# Nanobody substitutions against a cupin domain-containing protein

The target is a cupin domain-containing protein from Phyllobacteriaceae.

Target sequence: MPMILSRSDQKPSPGGTVLFEGGEHGAPVSLFLIDTAKGEGPGLHRHPYPEMWVIHEGAARFVVGDDEHIAGPGDLVLVEACIWHGFKSIGDVRLKATCIHSNGCVIQEFKANLQD

Starting nanobody, numbered sequentially like the target: QVQLQESGGGLVQAGGSLRLSCAASGRPISGYAMGWFRQAPGKEREFVAAISWSGRITNYADSVKGRFTISRDNAKNTVYLQMNSLKPEDTAVYYCAADELSIYSEDYDYWGQGTQVTVSS

Here is the predicted structure of the unmutated complex.
């Protein structure tokens, strides 16, 4: 039988986003099921691995290094390893997206938490 | 939380120059987009200039392009606005602002108290 984690068994953050770390189940990836209200999103952060996004609904402004881009439904976003990035939900409806991390557990560093 | 304090405002003759400073405390500004806004009496606050977290990307309102220069000094935790060729219409309270992500944010996250610039004809 495959492992199925039903929506009702998922445990979202206070903001609505669900994290699934595949490493606990032998998978080499982790997922964020993004569900973010307009105006919300993290500041600059980075990972030692790349991440990929699929935008399902809404719109996001991404900052990736020095570049800013708007992504909407059907768009794919690739962020390379070690690049400072963040996003903000800017659409008229909630941002719904899948963010795939190329690692079995999430490793991230927030720039605001650095003391230099 | 970052706290922002502007200085360098004052009275200046048309055609003159001023340099505004925005000293930040509480957290390093190295991760923040920084901006300057201004509000004249009876008008809405308007965008003046912004500089990205890295310092490599700047954006200016059309009314100030070529006359104003934004810069940042992360070692001093300070942002500057060099204002040259000042005109009476530049008279306003100037605000420093910081955003956790984008120079294009509609509403920056943190704001200073403002410094008055008055340009006499």

All structures and binding outcomes here are computational estimates, and none has been measured.

## The CDR2 and CDR3 loops

The first design, I57V/E100D, is predicted to improve affinity for the target. In the binder's CDR2, position 57 only grazes target D66, whether it holds isoleucine or valine. In CDR3, E100 makes glancing contact with target G43 and L44, whereas the shorter D100 rests against G43 and takes over a salt bridge to target K88 from binder D99. This closer fit is a plausible source of the gain, although the two substitutions arrive together and neither can be credited alone. Both are carried forward as the current lead.

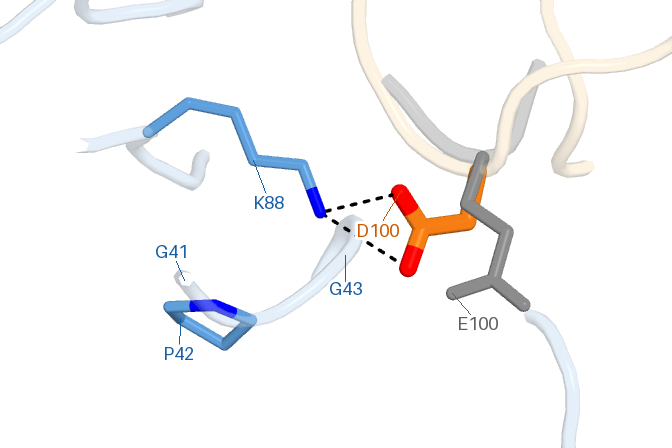
E100D beside target G41, P42, G43 and K88, with the old side chain in gray, the new one in orange and target residues in blue. Dashes in these pictures mark polar contacts in a single prediction; the text counts only contacts that most of the models share.

With W53Y, predicted affinity stays about level with the current lead. Binder W53, in CDR2, lies against target L44, G65, W84 and K111 and hydrogen-bonds to the backbone of G65. Tyrosine reproduces all of these contacts, which suggests that either aromatic side chain can cover this patch. The lead keeps W53.

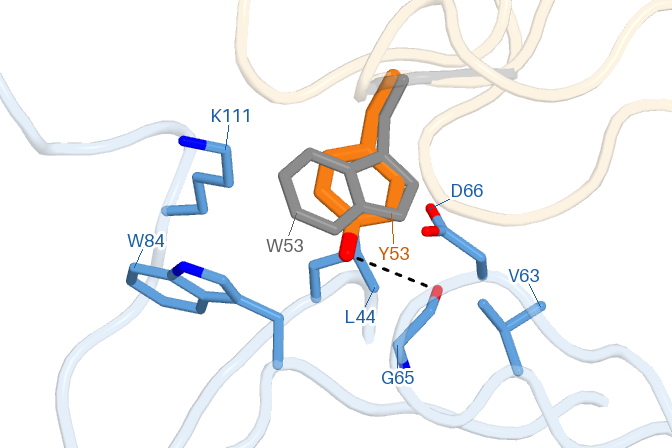
W53Y with target L44, V63, G65, D66, W84 and K111.

The variant S102R/I103L shows a large loss in computed affinity. In the lead, both CDR3 residues hydrogen-bond to target E68, S102 through its side chain and I103 through its backbone. The variant cannot be placed reliably on the target, so its contacts are unknown, and this design alone cannot separate the two substitutions. Neither is kept.

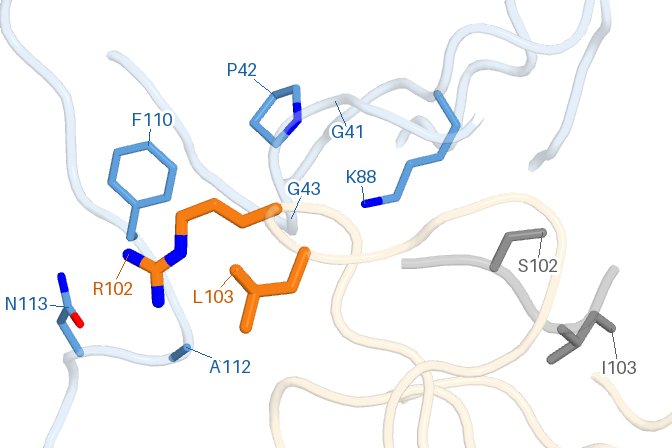
S102R/I103L laid onto the earlier design's pose, with target G41, P42, G43, K88, F110, A112 and N113.

According to the prediction, D100G makes the binder worse at holding the target. Glycine gives up the aspartate's packing against target G43 and its salt bridge to K88, and only brushes G43 and L44. Binder D99 resumes the salt bridge, but binder Y104 loses its packing against target R61. Glycine offers less surface and more backbone freedom, so it may loosen CDR3 as a whole. D100 stays.

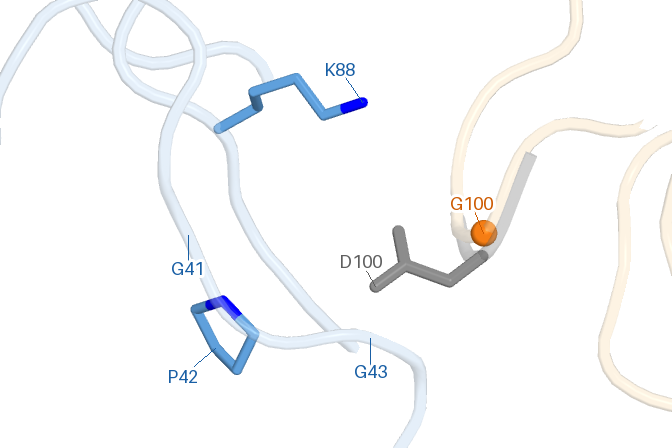
D100G with target G41, P42, G43 and K88.

W53Q sharply weakens predicted affinity. No dependable model of the complex emerges to compare with the tryptophan's contacts to target L44, G65, W84 and K111. Glutamine can donate a hydrogen bond, but it lacks the broad, flat face that tryptophan and tyrosine share. That face is probably what this patch needs, and the lead is unchanged.

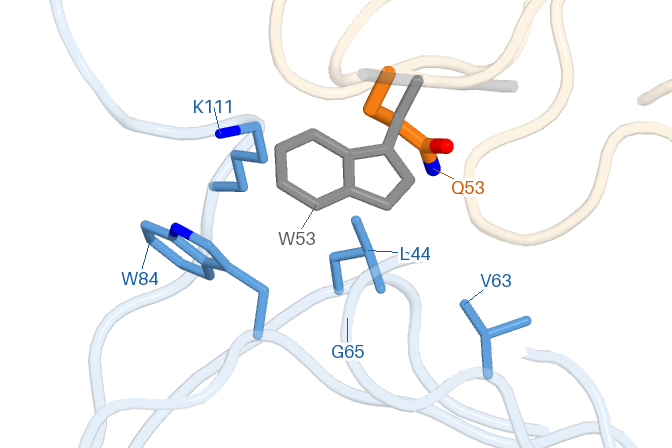
W53Q with target L44, V63, G65, W84 and K111.

## CDR1 and the CDR3 contacts around target K88

Following G31A, modelled affinity increases relative to the current lead. Binder G31, in CDR1, has only slight contact with target L44 and K111. Alanine packs against K111 and A112, in a helical stretch of the target. Its methyl group probably fills a small gap without burying a polar group, and it may also steady the loop. A31 joins the lead.

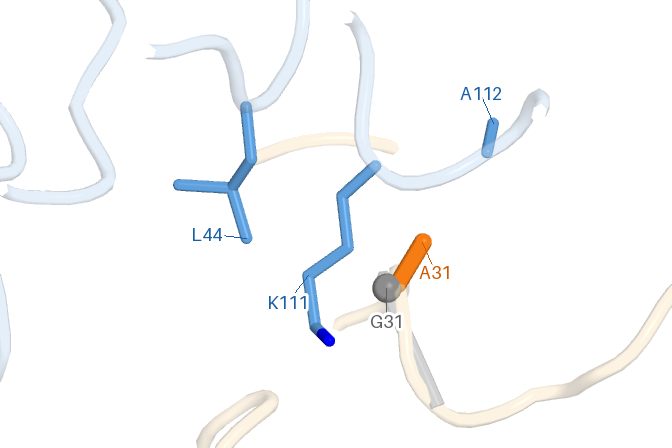
G31A with target L44, K111 and A112.

D100G, now made in the lead that carries A31, again gives a predicted loss in affinity. Position 100 once more loses its packing against target G43 and its salt bridge to K88. Binder D99 and S105 pick up a salt bridge and a hydrogen bond to K88, but binder L101 slips away from target G43 and L44. In both backgrounds, then, replacement polar contacts seem not to make up for poorer packing. D100 is retained.

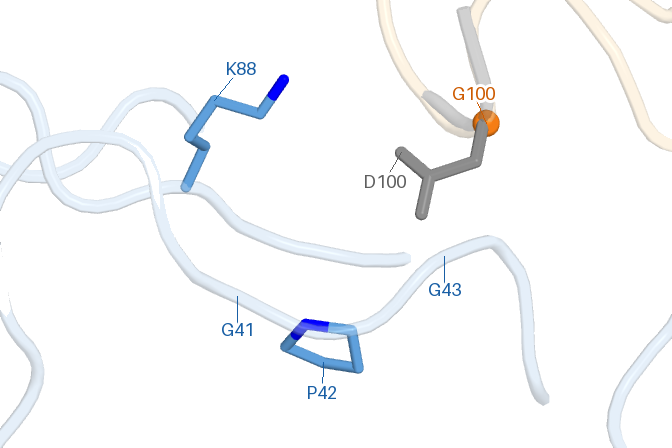
D100G in the A31 background, with target G41, P42, G43 and K88.

L101I is predicted to leave the binder about as good at holding the target as before. Leucine and isoleucine at this CDR3 position both nestle against target G43, L44, V63, G86, F87 and K88, so this largely nonpolar site appears to accept either shape. The salt bridge to K88 passes from binder D100 to binder D99 and D109 at no evident cost, suggesting that it need not come from one particular aspartate. The lead keeps L101.

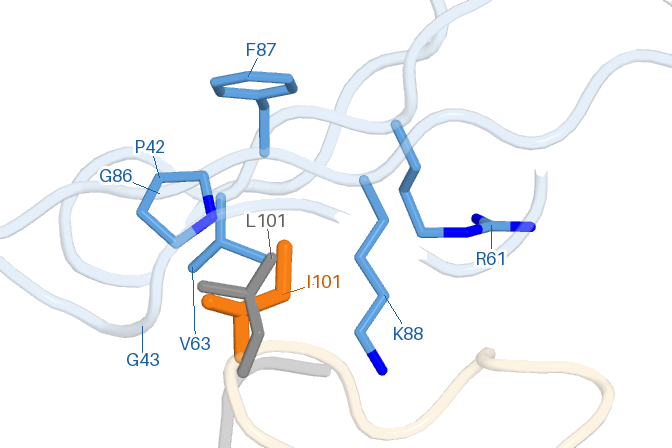
L101I with target P42, G43, R61, V63, G86, F87 and K88.

R27Q leaves predicted affinity essentially as it is. In this comparison, binder R27 in CDR1 only skims target A112 and N113, and glutamine keeps a light touch on A112. The positive charge apparently contributes little at this edge of the interface. R27 remains.

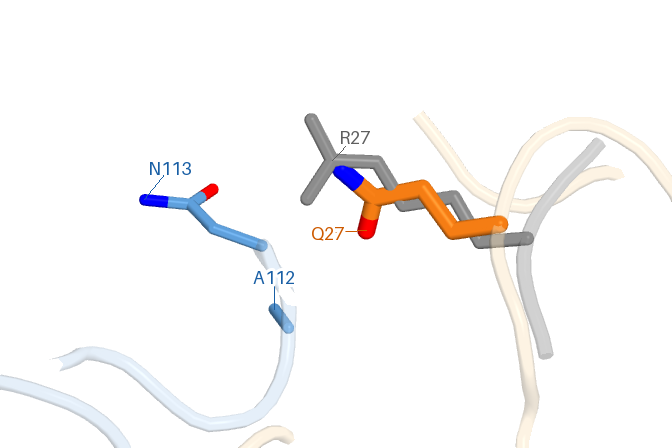
R27Q with target A112 and N113.

## Around target D66, E68 and the nonpolar site

After S52N, computed affinity rises above that of the current lead. Binder S52, in CDR2, has no consistent contact with the target, while asparagine hydrogen-bonds to target D66. The longer side chain presumably brings a donor within reach of this loop carboxylate, which binder S54 and R56 already engage. N52 is carried forward.

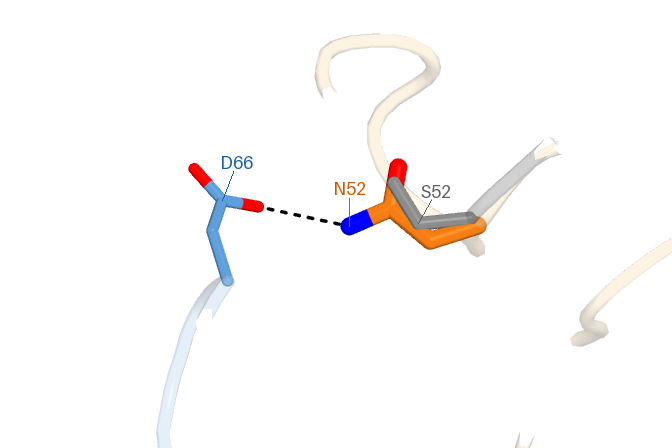
S52N with target D66.

The variant S54D suffers a large predicted loss in affinity. The binder's serine hydrogen-bonds to target D66, and aspartate instead puts a second negative charge next to it. The binder shifts on the target, and its W53 no longer packs against target G65. Repulsion between the carboxylates is the likely cause, and its effect seems to spread to the neighboring contact. S54 stays.

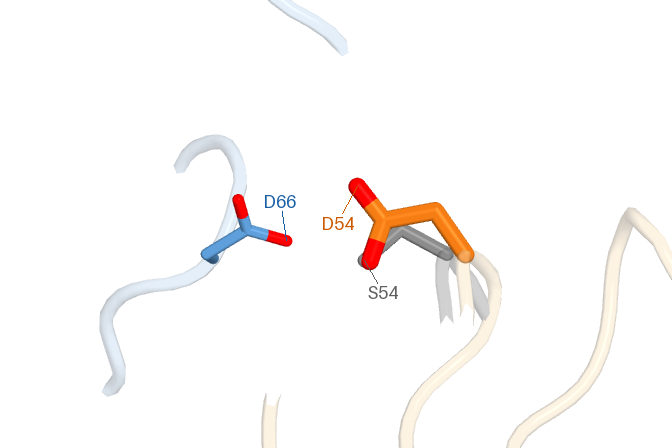
S54D with target D66.

In the prediction, L101N makes the binder much worse at holding the target. Asparagine gains a hydrogen bond to the backbone of target P42 and still lies against L44 and V63, but it loses the leucine's packing with G43, G86, F87 and K88. The salt bridge to K88 also moves from binder D100 to D99. Since isoleucine loses the D100 bridge without penalty, the better explanation is that a polar amide suits this nonpolar site poorly. L101 is retained.

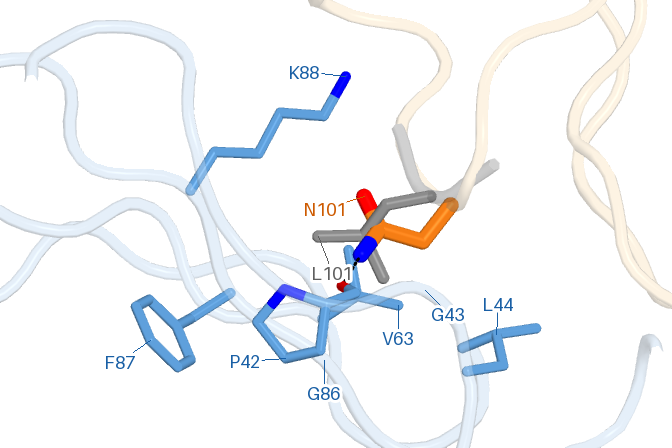
L101N with target P42, G43, L44, V63, G86, F87 and K88.

S54P also greatly weakens predicted affinity. Proline loses the serine's hydrogen bond to target D66 and makes only marginal contact with it. It has no donor to offer, and its ring may distort the CDR2 backbone. Together with S54D, this suggests that the position needs a hydrogen-bond donor, and that merely avoiding a negative charge is not enough. The lead is unchanged.

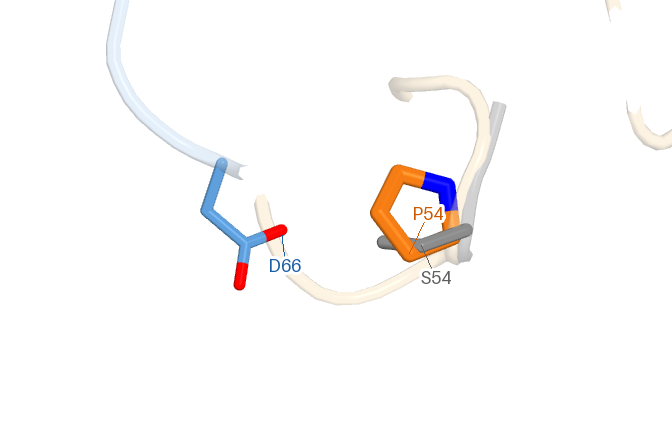
S54P with target D66.

With S102R alone, modelled affinity falls far below that of the current lead. The serine hydrogen-bonds to target E68, whereas the arginine variant yields no trustworthy binding geometry. Arginine might seem a natural partner for glutamate, but it is probably too long for the space that serine occupies. This substitution could by itself account for the earlier S102R/I103L result, leaving the effect of I103L unknown. S102 stays.

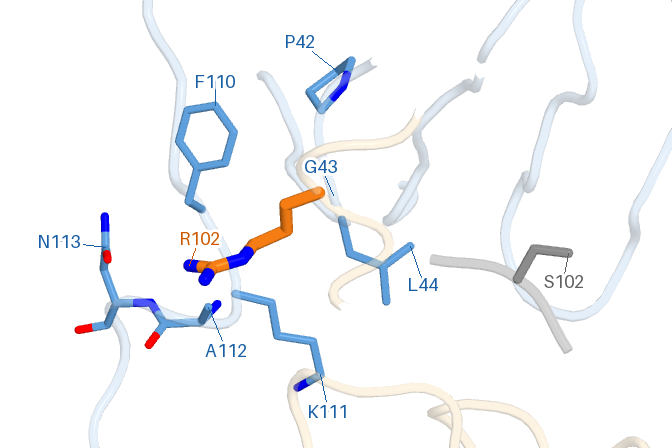
S102R laid onto the earlier design's pose, with target P42, G43, L44, F110, K111, A112 and N113.

The variant S102I/Y104S shows a large loss in predicted affinity. Binder I102 packs against target R61 and K88 but cannot make the serine's hydrogen bond to E68. Binder S104 supplies a hydrogen bond to E68 but gives up the tyrosine's packing against R61 and E68, and binder D100 loses its packing against target G43. Exchanging the polar and packing roles seems to fit these target strands badly, although the loss cannot be assigned to either substitution. Neither is adopted.

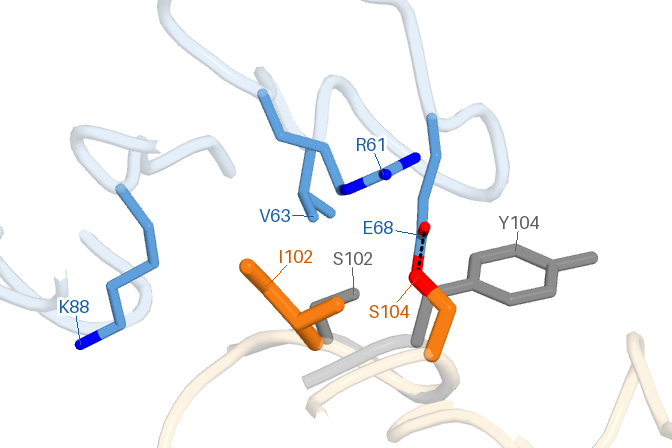
S102I/Y104S with target R61, V63, E68 and K88.

According to the prediction, N52F leaves the binder far less able to hold the target. Asparagine hydrogen-bonds to target D66, while the phenylalanine variant has no convincing bound position. Losing that bond is unlikely to be the whole reason, because earlier leads with serine lack it too. A bulky nonpolar ring probably crowds this polar site. N52 is kept.

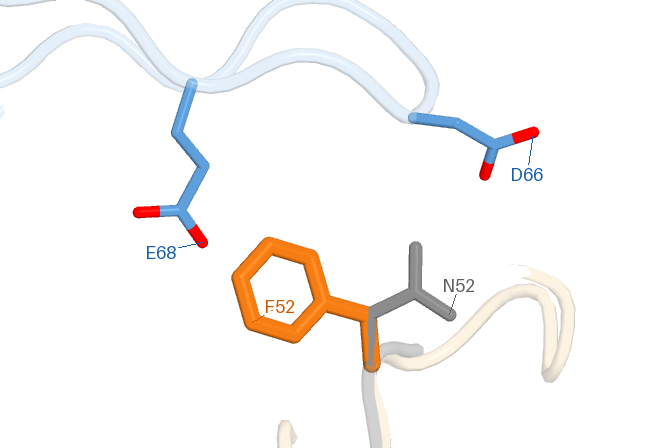
N52F laid onto the earlier design's pose, with target D66 and E68.

E106K leaves predicted affinity about the same. Neither glutamate nor lysine at this CDR3 position makes a lasting contact with the target, which probably explains why even a charge reversal is tolerated. The lead keeps E106.

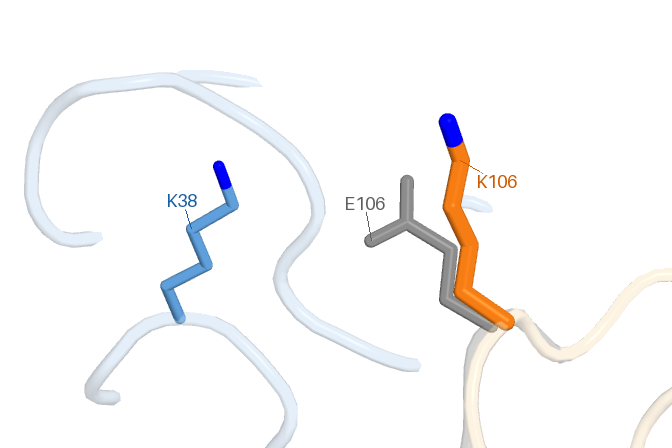
E106K with target K38.

## What the target asks of a binder

The best design overall carries G31A/S52N/I57V/E100D. Its predicted affinity is far better than that of the starting nanobody, and its interface is modelled with confidence.

Final sequence: QVQLQESGGGLVQAGGSLRLSCAASGRPISAYAMGWFRQAPGKEREFVAAINWSGRVTNYADSVKGRFTISRDNAKNTVYLQMNSLKPEDTAVYYCAADDLSIYSEDYDYWGQGTQVTVSS

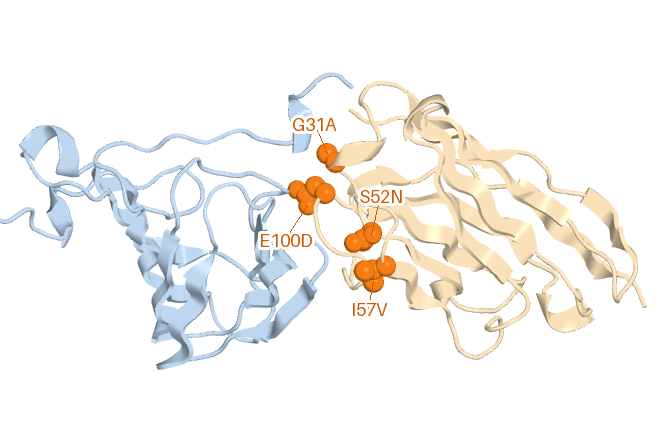
The whole final complex, with the target in pale blue, the binder in pale orange and the side chains that differ from the start as orange spheres.

The predictions favor two packing anchors. Binder position 53 needs an aromatic side chain, tryptophan or tyrosine, against target L44, G65, W84 and K111. Binder position 101 needs a branched nonpolar one, leucine or isoleucine, against target L44, V63, G86 and F87. Beside these anchors, aspartate at binder position 100 is favored for lying against target G43 and pairing with K88, and alanine at 31 for its fit against target K111 and A112.

At the target's acidic residues, the models favor compact hydrogen-bond donors. Binder N52 and S54 serve target D66, supported by a salt bridge from binder R56. Binder S102 and the backbone of I103 serve target E68, with binder Y104 lying against E68 and R61. Binder positions 27 and 106 appear more permissive, although the final model does show R27 hydrogen-bonding to target A112 and N113.

The predictions argue against polar amides at either anchor, glycine at binder position 100, aspartate or proline at 54, and bulky replacements such as phenylalanine at 52 or arginine at 102.